# Substitutions in a nanobody designed against 5-hydroxyisourate hydrolase

Target, 5-hydroxyisourate hydrolase from Exophiala mesophila: MASPITCHVLNTLSGTPAAGLNATLTLLSASDSNSVGQSPVSFTALTNEDGRVKDWTSTADKSLFDTLEQFATGERVPWSIKFEIGEWYDRQGVESFWPEVEVKFYVKKGERHYHVPVLVGPWTYTTYRGS

Starting nanobody (VHH): QVQLQESGGGLVQAGGSLRLSCAASGNTSSIIYMGWYRQAPGKEREFVASIILGIVTEYADSVKGRFTISRDNAKNTVYLQMNSLKPEDTAVYYCAVIQLDPDEDDDLSEYWGQGTQVTVSS

The site combines target strands, carrying H8, L10, H115, P117, L119 and Y128, with neighbouring loops. In the binder's CDR3, I98 and L108 cover the hydrophobic target residues L10 and L119, while D107 meets the polar group of target H8, R52 and H115. CDR1 and framework residues engage target T12 to G15, and CDR2 lies against target W123 and T124.

All structures and outcomes here are computed, and none rests on measurement. Numbering is sequential along each chain and follows no antibody scheme. Substitutions are always in the binder, and each trial starts from the running best.

## 1. I98Q and L108I

Binder I98 and L108 both rest against target L10 and L119. L108 also contacts target P117 and Y128, with a backbone hydrogen bond to the latter. Compared with the starting design, the variant is predicted to bind far worse and is dropped.

No reliable pose emerges, so new contacts cannot be assigned. A polar amide at 98 or altered branching at 108 could each spoil the fit to the hydrophobic patch.

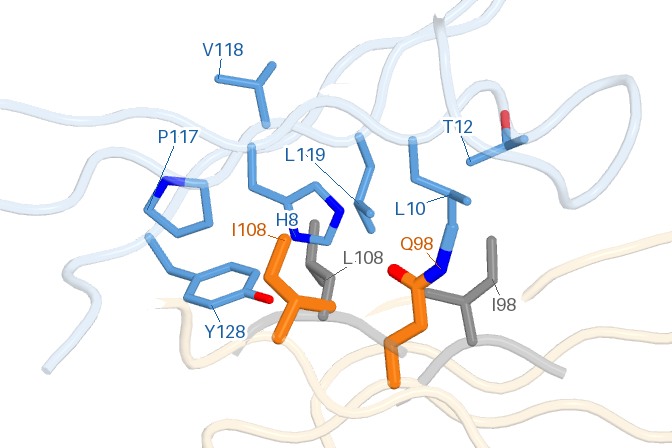
L108I and I98Q near target L10, P117, L119 and Y128, with old side chains gray, new ones orange and target residues blue. In every panel, a dashed line is a polar contact in that particular model; the description keeps to bonds found in a majority of the models.

## 2. I32V

In CDR1, I32 contacts target L119. For predicted binding, I32V is detrimental, and the starting design stays.

The shorter valine meets target Y128 instead. CDR3 gains contacts with target P117 and S131 but loses some with Y128, and binder E58 leaves target W123. These losses may outweigh the gains.

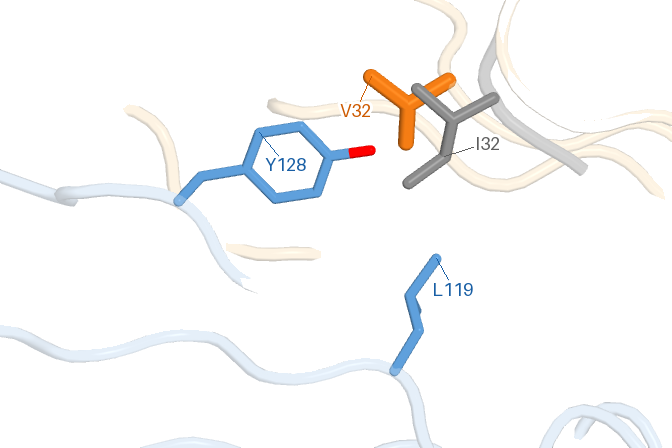
I32V with target L119 and Y128.

## 3. I32V, Y33F and L53D

Binder I32 touches target L119, and Y33 lies against target T12 and hydrogen-bonds to its backbone. L53, in CDR2, has no lasting contact. With these substitutions in place, the binder is expected to outbind the running best, and all three are carried forward.

V32 again meets target Y128, F33 stays against T12 without the hydrogen bond, and D53 grazes Y128. Since I32V alone is unfavorable, the gain presumably involves Y33F, L53D or both. Aspartate may suit a largely exposed position better than leucine, but the contacts offer no clear explanation.

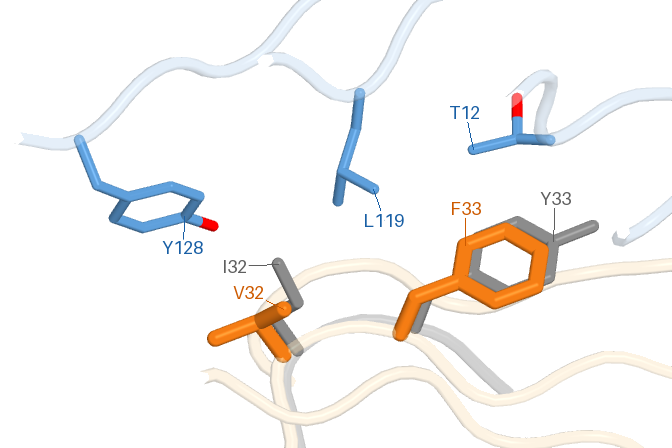
Y33F and I32V with target T12, L119 and Y128.

## 4. V56Y and L108G

V56, in CDR2, brushes target T124, while binder L108 covers target L10, P117, V118 and L119. In this binder, the pair sharply reduces predicted binding and is discarded.

Neither new residue holds a contact. The pose shifts, and binder D107 loses its hydrogen bond to target H8. Glycine removes a hydrophobic side chain and loosens the loop, a likely cause, although V56Y may contribute.

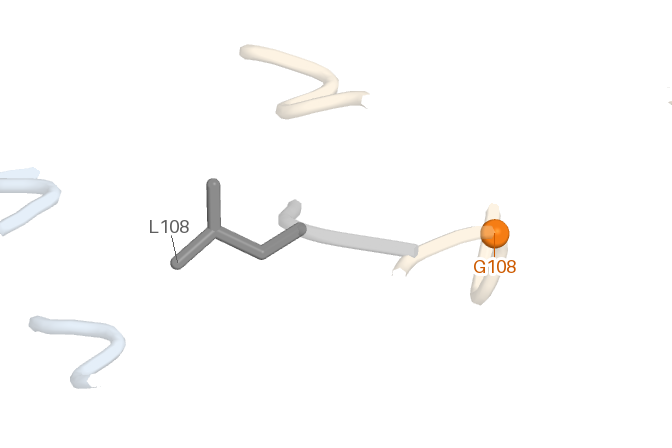
L108G, with the old binder overlaid on the variant's pose.

## 5. E110L

E110, in CDR3, lies against target L10. Assessed against the running best, the E110L variant is predicted to bind better and replaces it.

Leucine makes only light contact with target L10, G15 and T16. Binder L108 gains contact with target H8, while binder D105 loses a backbone hydrogen bond to target S131. The benefit may come from removing a charge at the edge of the hydrophobic patch.

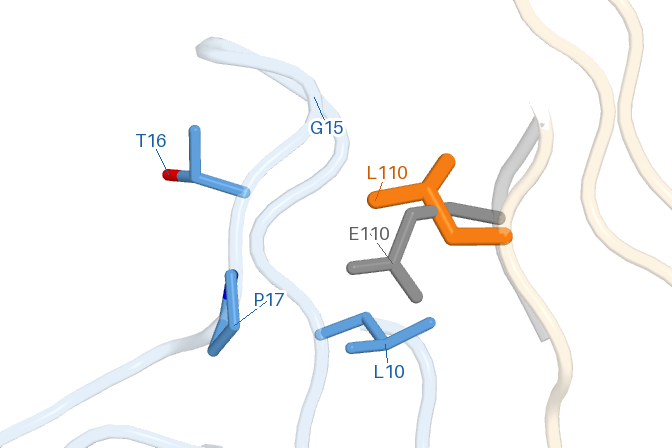
E110L with target L10, G15, T16 and P17.

## 6. V56N and I98F

Binder V56 lightly touches target T124, and I98 sits against target L10 and L119. As far as modelled binding goes, the pair is detrimental, so neither is kept.

N56 makes no persistent contact. F98 retains both partners and also reaches target T12 and G15, but binder L108 loses target H8. The ring may crowd the patch despite its added contacts, though its effect is not separated from that of V56N.

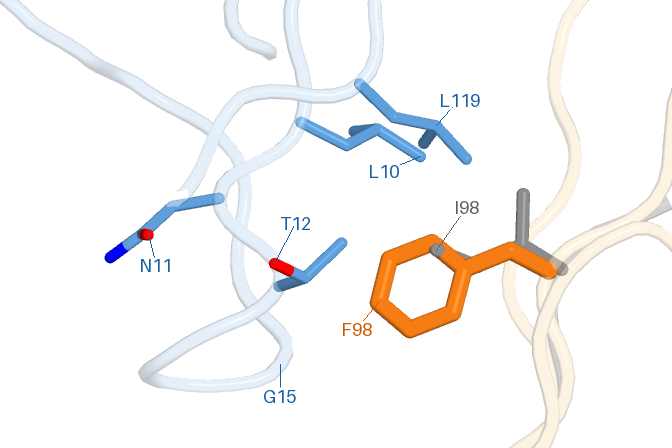
I98F with target L10, T12, G15 and L119.

## 7. P102I and D106N

Within CDR3, P102 has no stable target partner, while D106 touches target G130 and hydrogen-bonds to S131. Carrying both substitutions, the binder is predicted to outperform the running best, and both are retained.

I102 remains without a partner. N106 hydrogen-bonds to the backbone of target R129, and binder D105 gains a hydrogen bond to target H113. Asparagine can donate a hydrogen bond and reduces the charge of this acidic loop, which may help. Replacing proline could also let the loop settle differently.

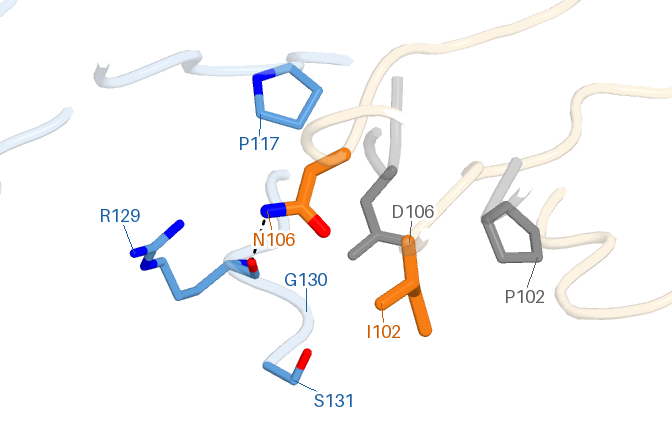
D106N and P102I with target P117, R129, G130 and S131.

## 8. D105Y

Binder D105 hydrogen-bonds to target H113. Here, D105Y leaves computed binding essentially unchanged, and the running best keeps aspartate.

Tyrosine spreads across target H113, H115, G130 and S131. The added surface contact may simply offset the lost hydrogen bond.

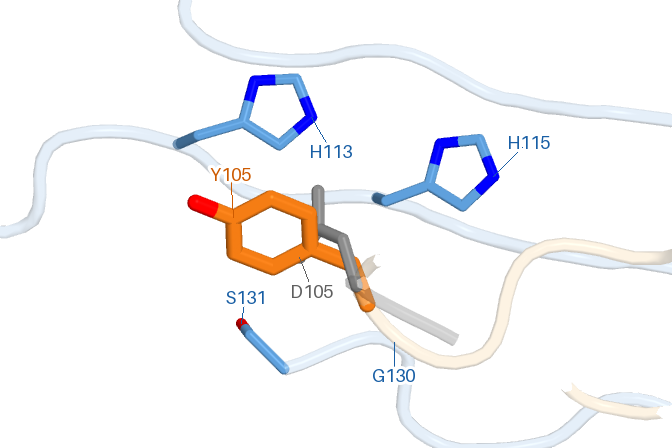
D105Y with target H113, H115, G130 and S131.

## 9. I52N, D53M and E58S

In CDR2, I52 and D53 skim target T126 and Y128, with I52 also near T124. E58 rests against target W123 and hydrogen-bonds to T124. Set against the running best, this variant has weaker predicted binding and is not kept.

N52 gains a hydrogen bond to target T126 and M53 contacts Y128, but S58 hardly reaches W123 and loses the bond to T124. Serine may be too short for this loop, although any of the three changes could be responsible.

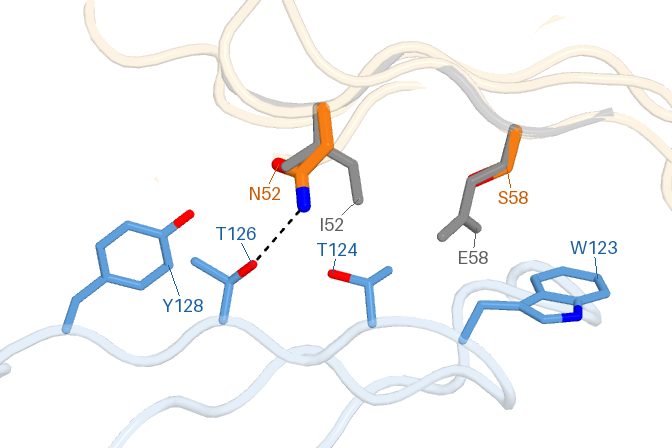
I52N and E58S with target W123, T124, T126 and Y128.

## 10. I102V

I102, in CDR3, makes no consistent contact with the target. In terms of expected binding, I102V is neutral, and isoleucine stays.

Valine has no partner either, so the missing methyl group probably matters little.

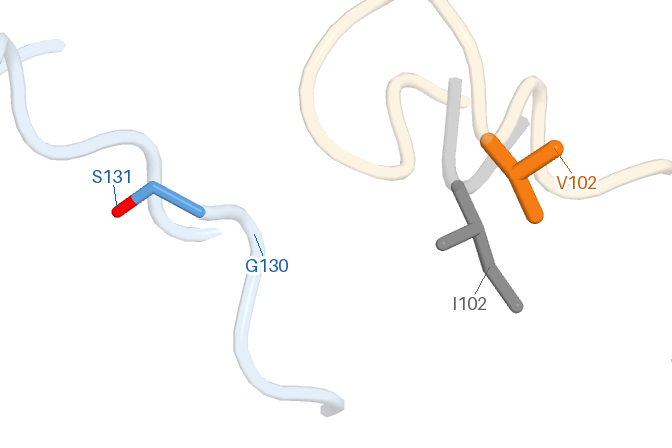
I102V with target G130 and S131.

## 11. N106L, L108R and L110I

Binder N106 bonds to the backbone of target R129, L108 covers target H8, L10, P117 and L119, and L110 brushes target L10, G15 and T16. With all three replaced, the binder is predicted to fall far below the running best, which stands.

The pose moves. R108 holds no contact, L106 forms a backbone hydrogen bond to target R52, and I110 meets target L10 and T16. Hydrogen bonds to target H8 and H113 disappear. A plausible cause is that charged arginine cannot occupy leucine's largely nonpolar site, though that change is not isolated.

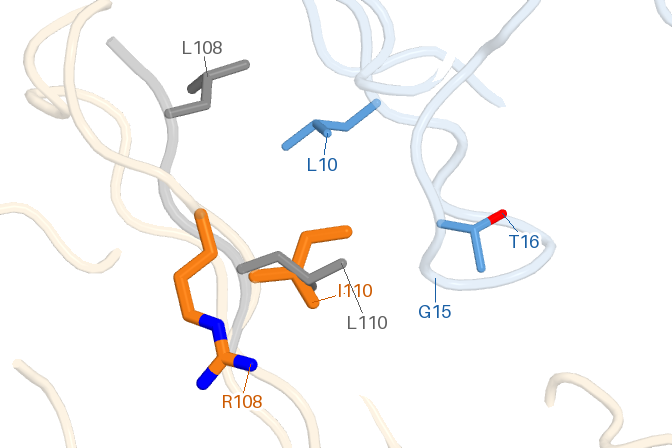
L108R and L110I with target L10, G15 and T16, the old binder overlaid on the variant's pose.

## 12. F33W, N106R and D107S

Binder F33 contacts target T12, and N106 bonds to the target R129 backbone. D107 hydrogen-bonds to target H8 and H115 and forms a salt bridge with R52. Together, the substitutions reduce modelled binding and are set aside.

W33 adds contact with target L119, and R106 trades its hydrogen bond for contact with G130. S107 hydrogen-bonds to target R52 and H115 but loses H8 and the salt bridge. Losing that charge pair is a reasonable explanation, though the two bulkier residues may share the cost.

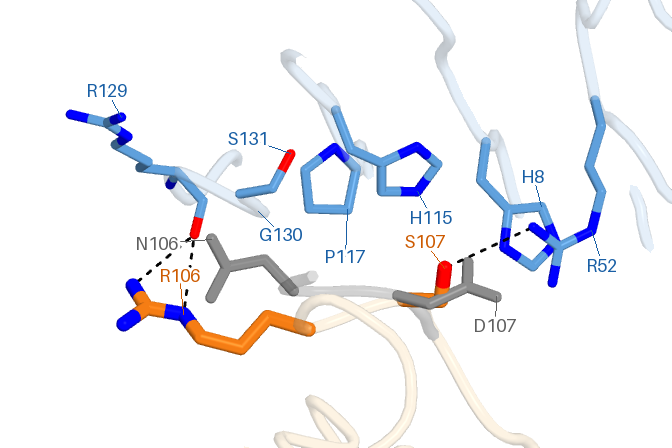
D107S and N106R with target H8, R52, H115, R129 and G130.

## 13. V32D and I52V

Binder V32 lies against target Y128, and I52 skims target T124, T126 and Y128. Relative to the running best, the variant's computed binding is far worse, and it is dropped.

D32 keeps the Y128 contact and adds a hydrogen bond, while V52 only grazes target T126. These contacts do not explain so large a loss. Partly burying a carboxylate at 32 may cost more than the hydrogen bond repays, but I52V cannot be excluded.

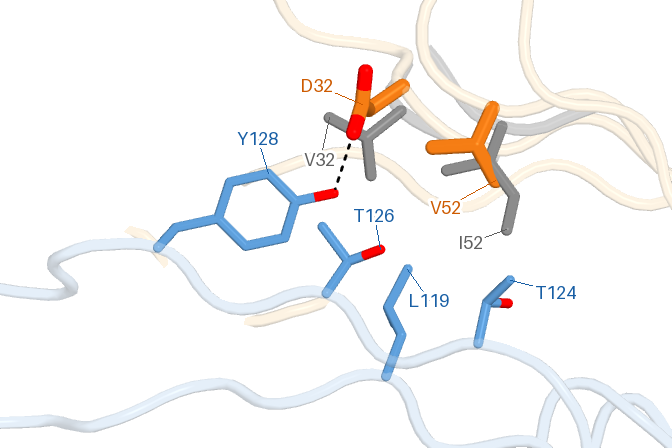
V32D and I52V with target L119, T124, T126 and Y128.

## 14. N106V and L108A

Binder N106 hydrogen-bonds to the target R129 backbone, and L108 spans target H8, L10, P117 and L119. For predicted binding, the pair is harmful, and the running best is unchanged.

V106 contacts target P117, R129 and G130 without the hydrogen bond. A108 makes only a backbone hydrogen bond to target H8. Alanine is probably too small to cover the hydrophobic patch, and losing the amide at 106 may add to the penalty.

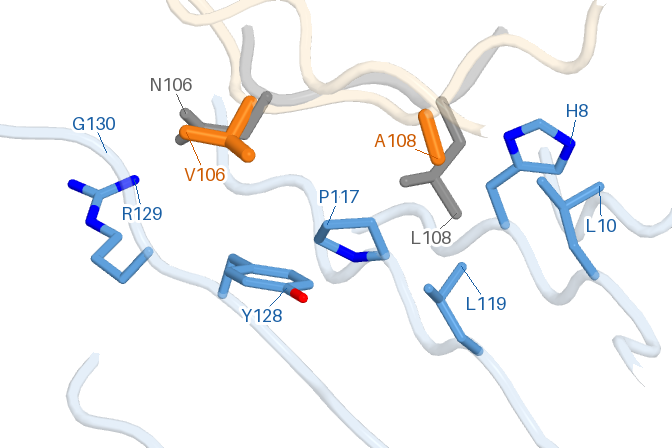
L108A and N106V with target H8, L10, P117, L119, R129 and G130.

## 15. D105M

Binder D105 makes its hydrogen bond to target H113. With D105M in place, the binder is expected to roughly match the running best, so aspartate is retained.

Methionine lies along target H113, Y114, H115, G130 and S131. As with tyrosine, broader contact seems to compensate for the lost bond without improving on it.

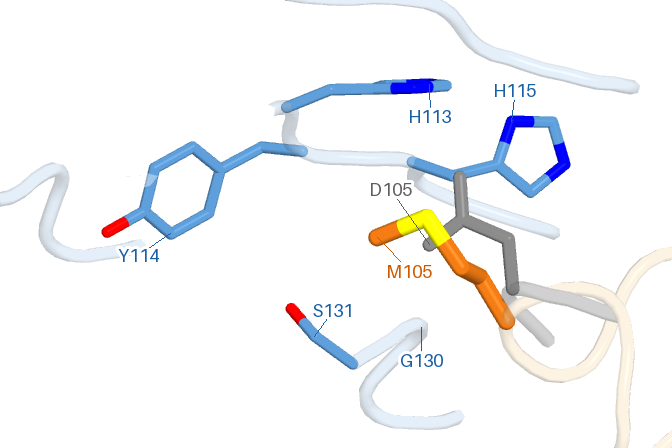
D105M with target H113, Y114, H115, G130 and S131.

## The best design and what the target favors

The overall best comes from trial 7 and carries I32V, Y33F, L53D, P102I, D106N and E110L. It is predicted to bind far better than the starting design, and its interface is modelled with confidence.

Final nanobody: QVQLQESGGGLVQAGGSLRLSCAASGNTSSIVFMGWYRQAPGKEREFVASIIDGIVTEYADSVKGRFTISRDNAKNTVYLQMNSLKPEDTAVYYCAVIQLDIDEDNDLSLYWGQGTQVTVSS

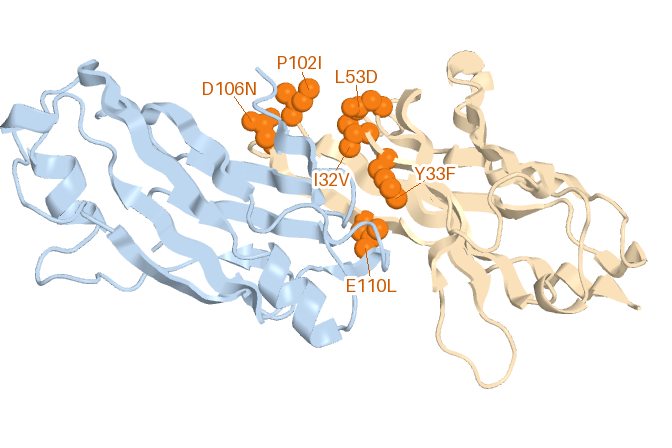
The final complex, with the target pale blue, the binder pale orange and side chains that differ from the start as orange spheres.

The predictions favor medium-sized aliphatic side chains over target L10, P117 and L119, supplied by binder I98 and L108, with leucine preferred to glutamate nearby at 110. Beside this core, they favor aspartate at 107 for target H8, R52 and H115, and asparagine at 106 for the R129 backbone. Binder V32 and L100 provide nonpolar contact with target Y128, and E58 reaches target W123 and T124. The aromatic binder residues F33, Y37, F47 and W112 line target T12 to G15, although the last three are never varied. Position 105 accepts aspartate, tyrosine or methionine, and 102 accepts isoleucine or valine.

The predictions disfavor variants that shrink, rebranch or charge 108, make 98 polar or aromatic, put a charge at 32, or replace the carboxylate at 58 or 107 with serine. Each of these changes comes with others, so its individual cost is inferred. Overall, predicted binding favors keeping the hydrophobic core and its polar neighbours intact over simply adding contacts.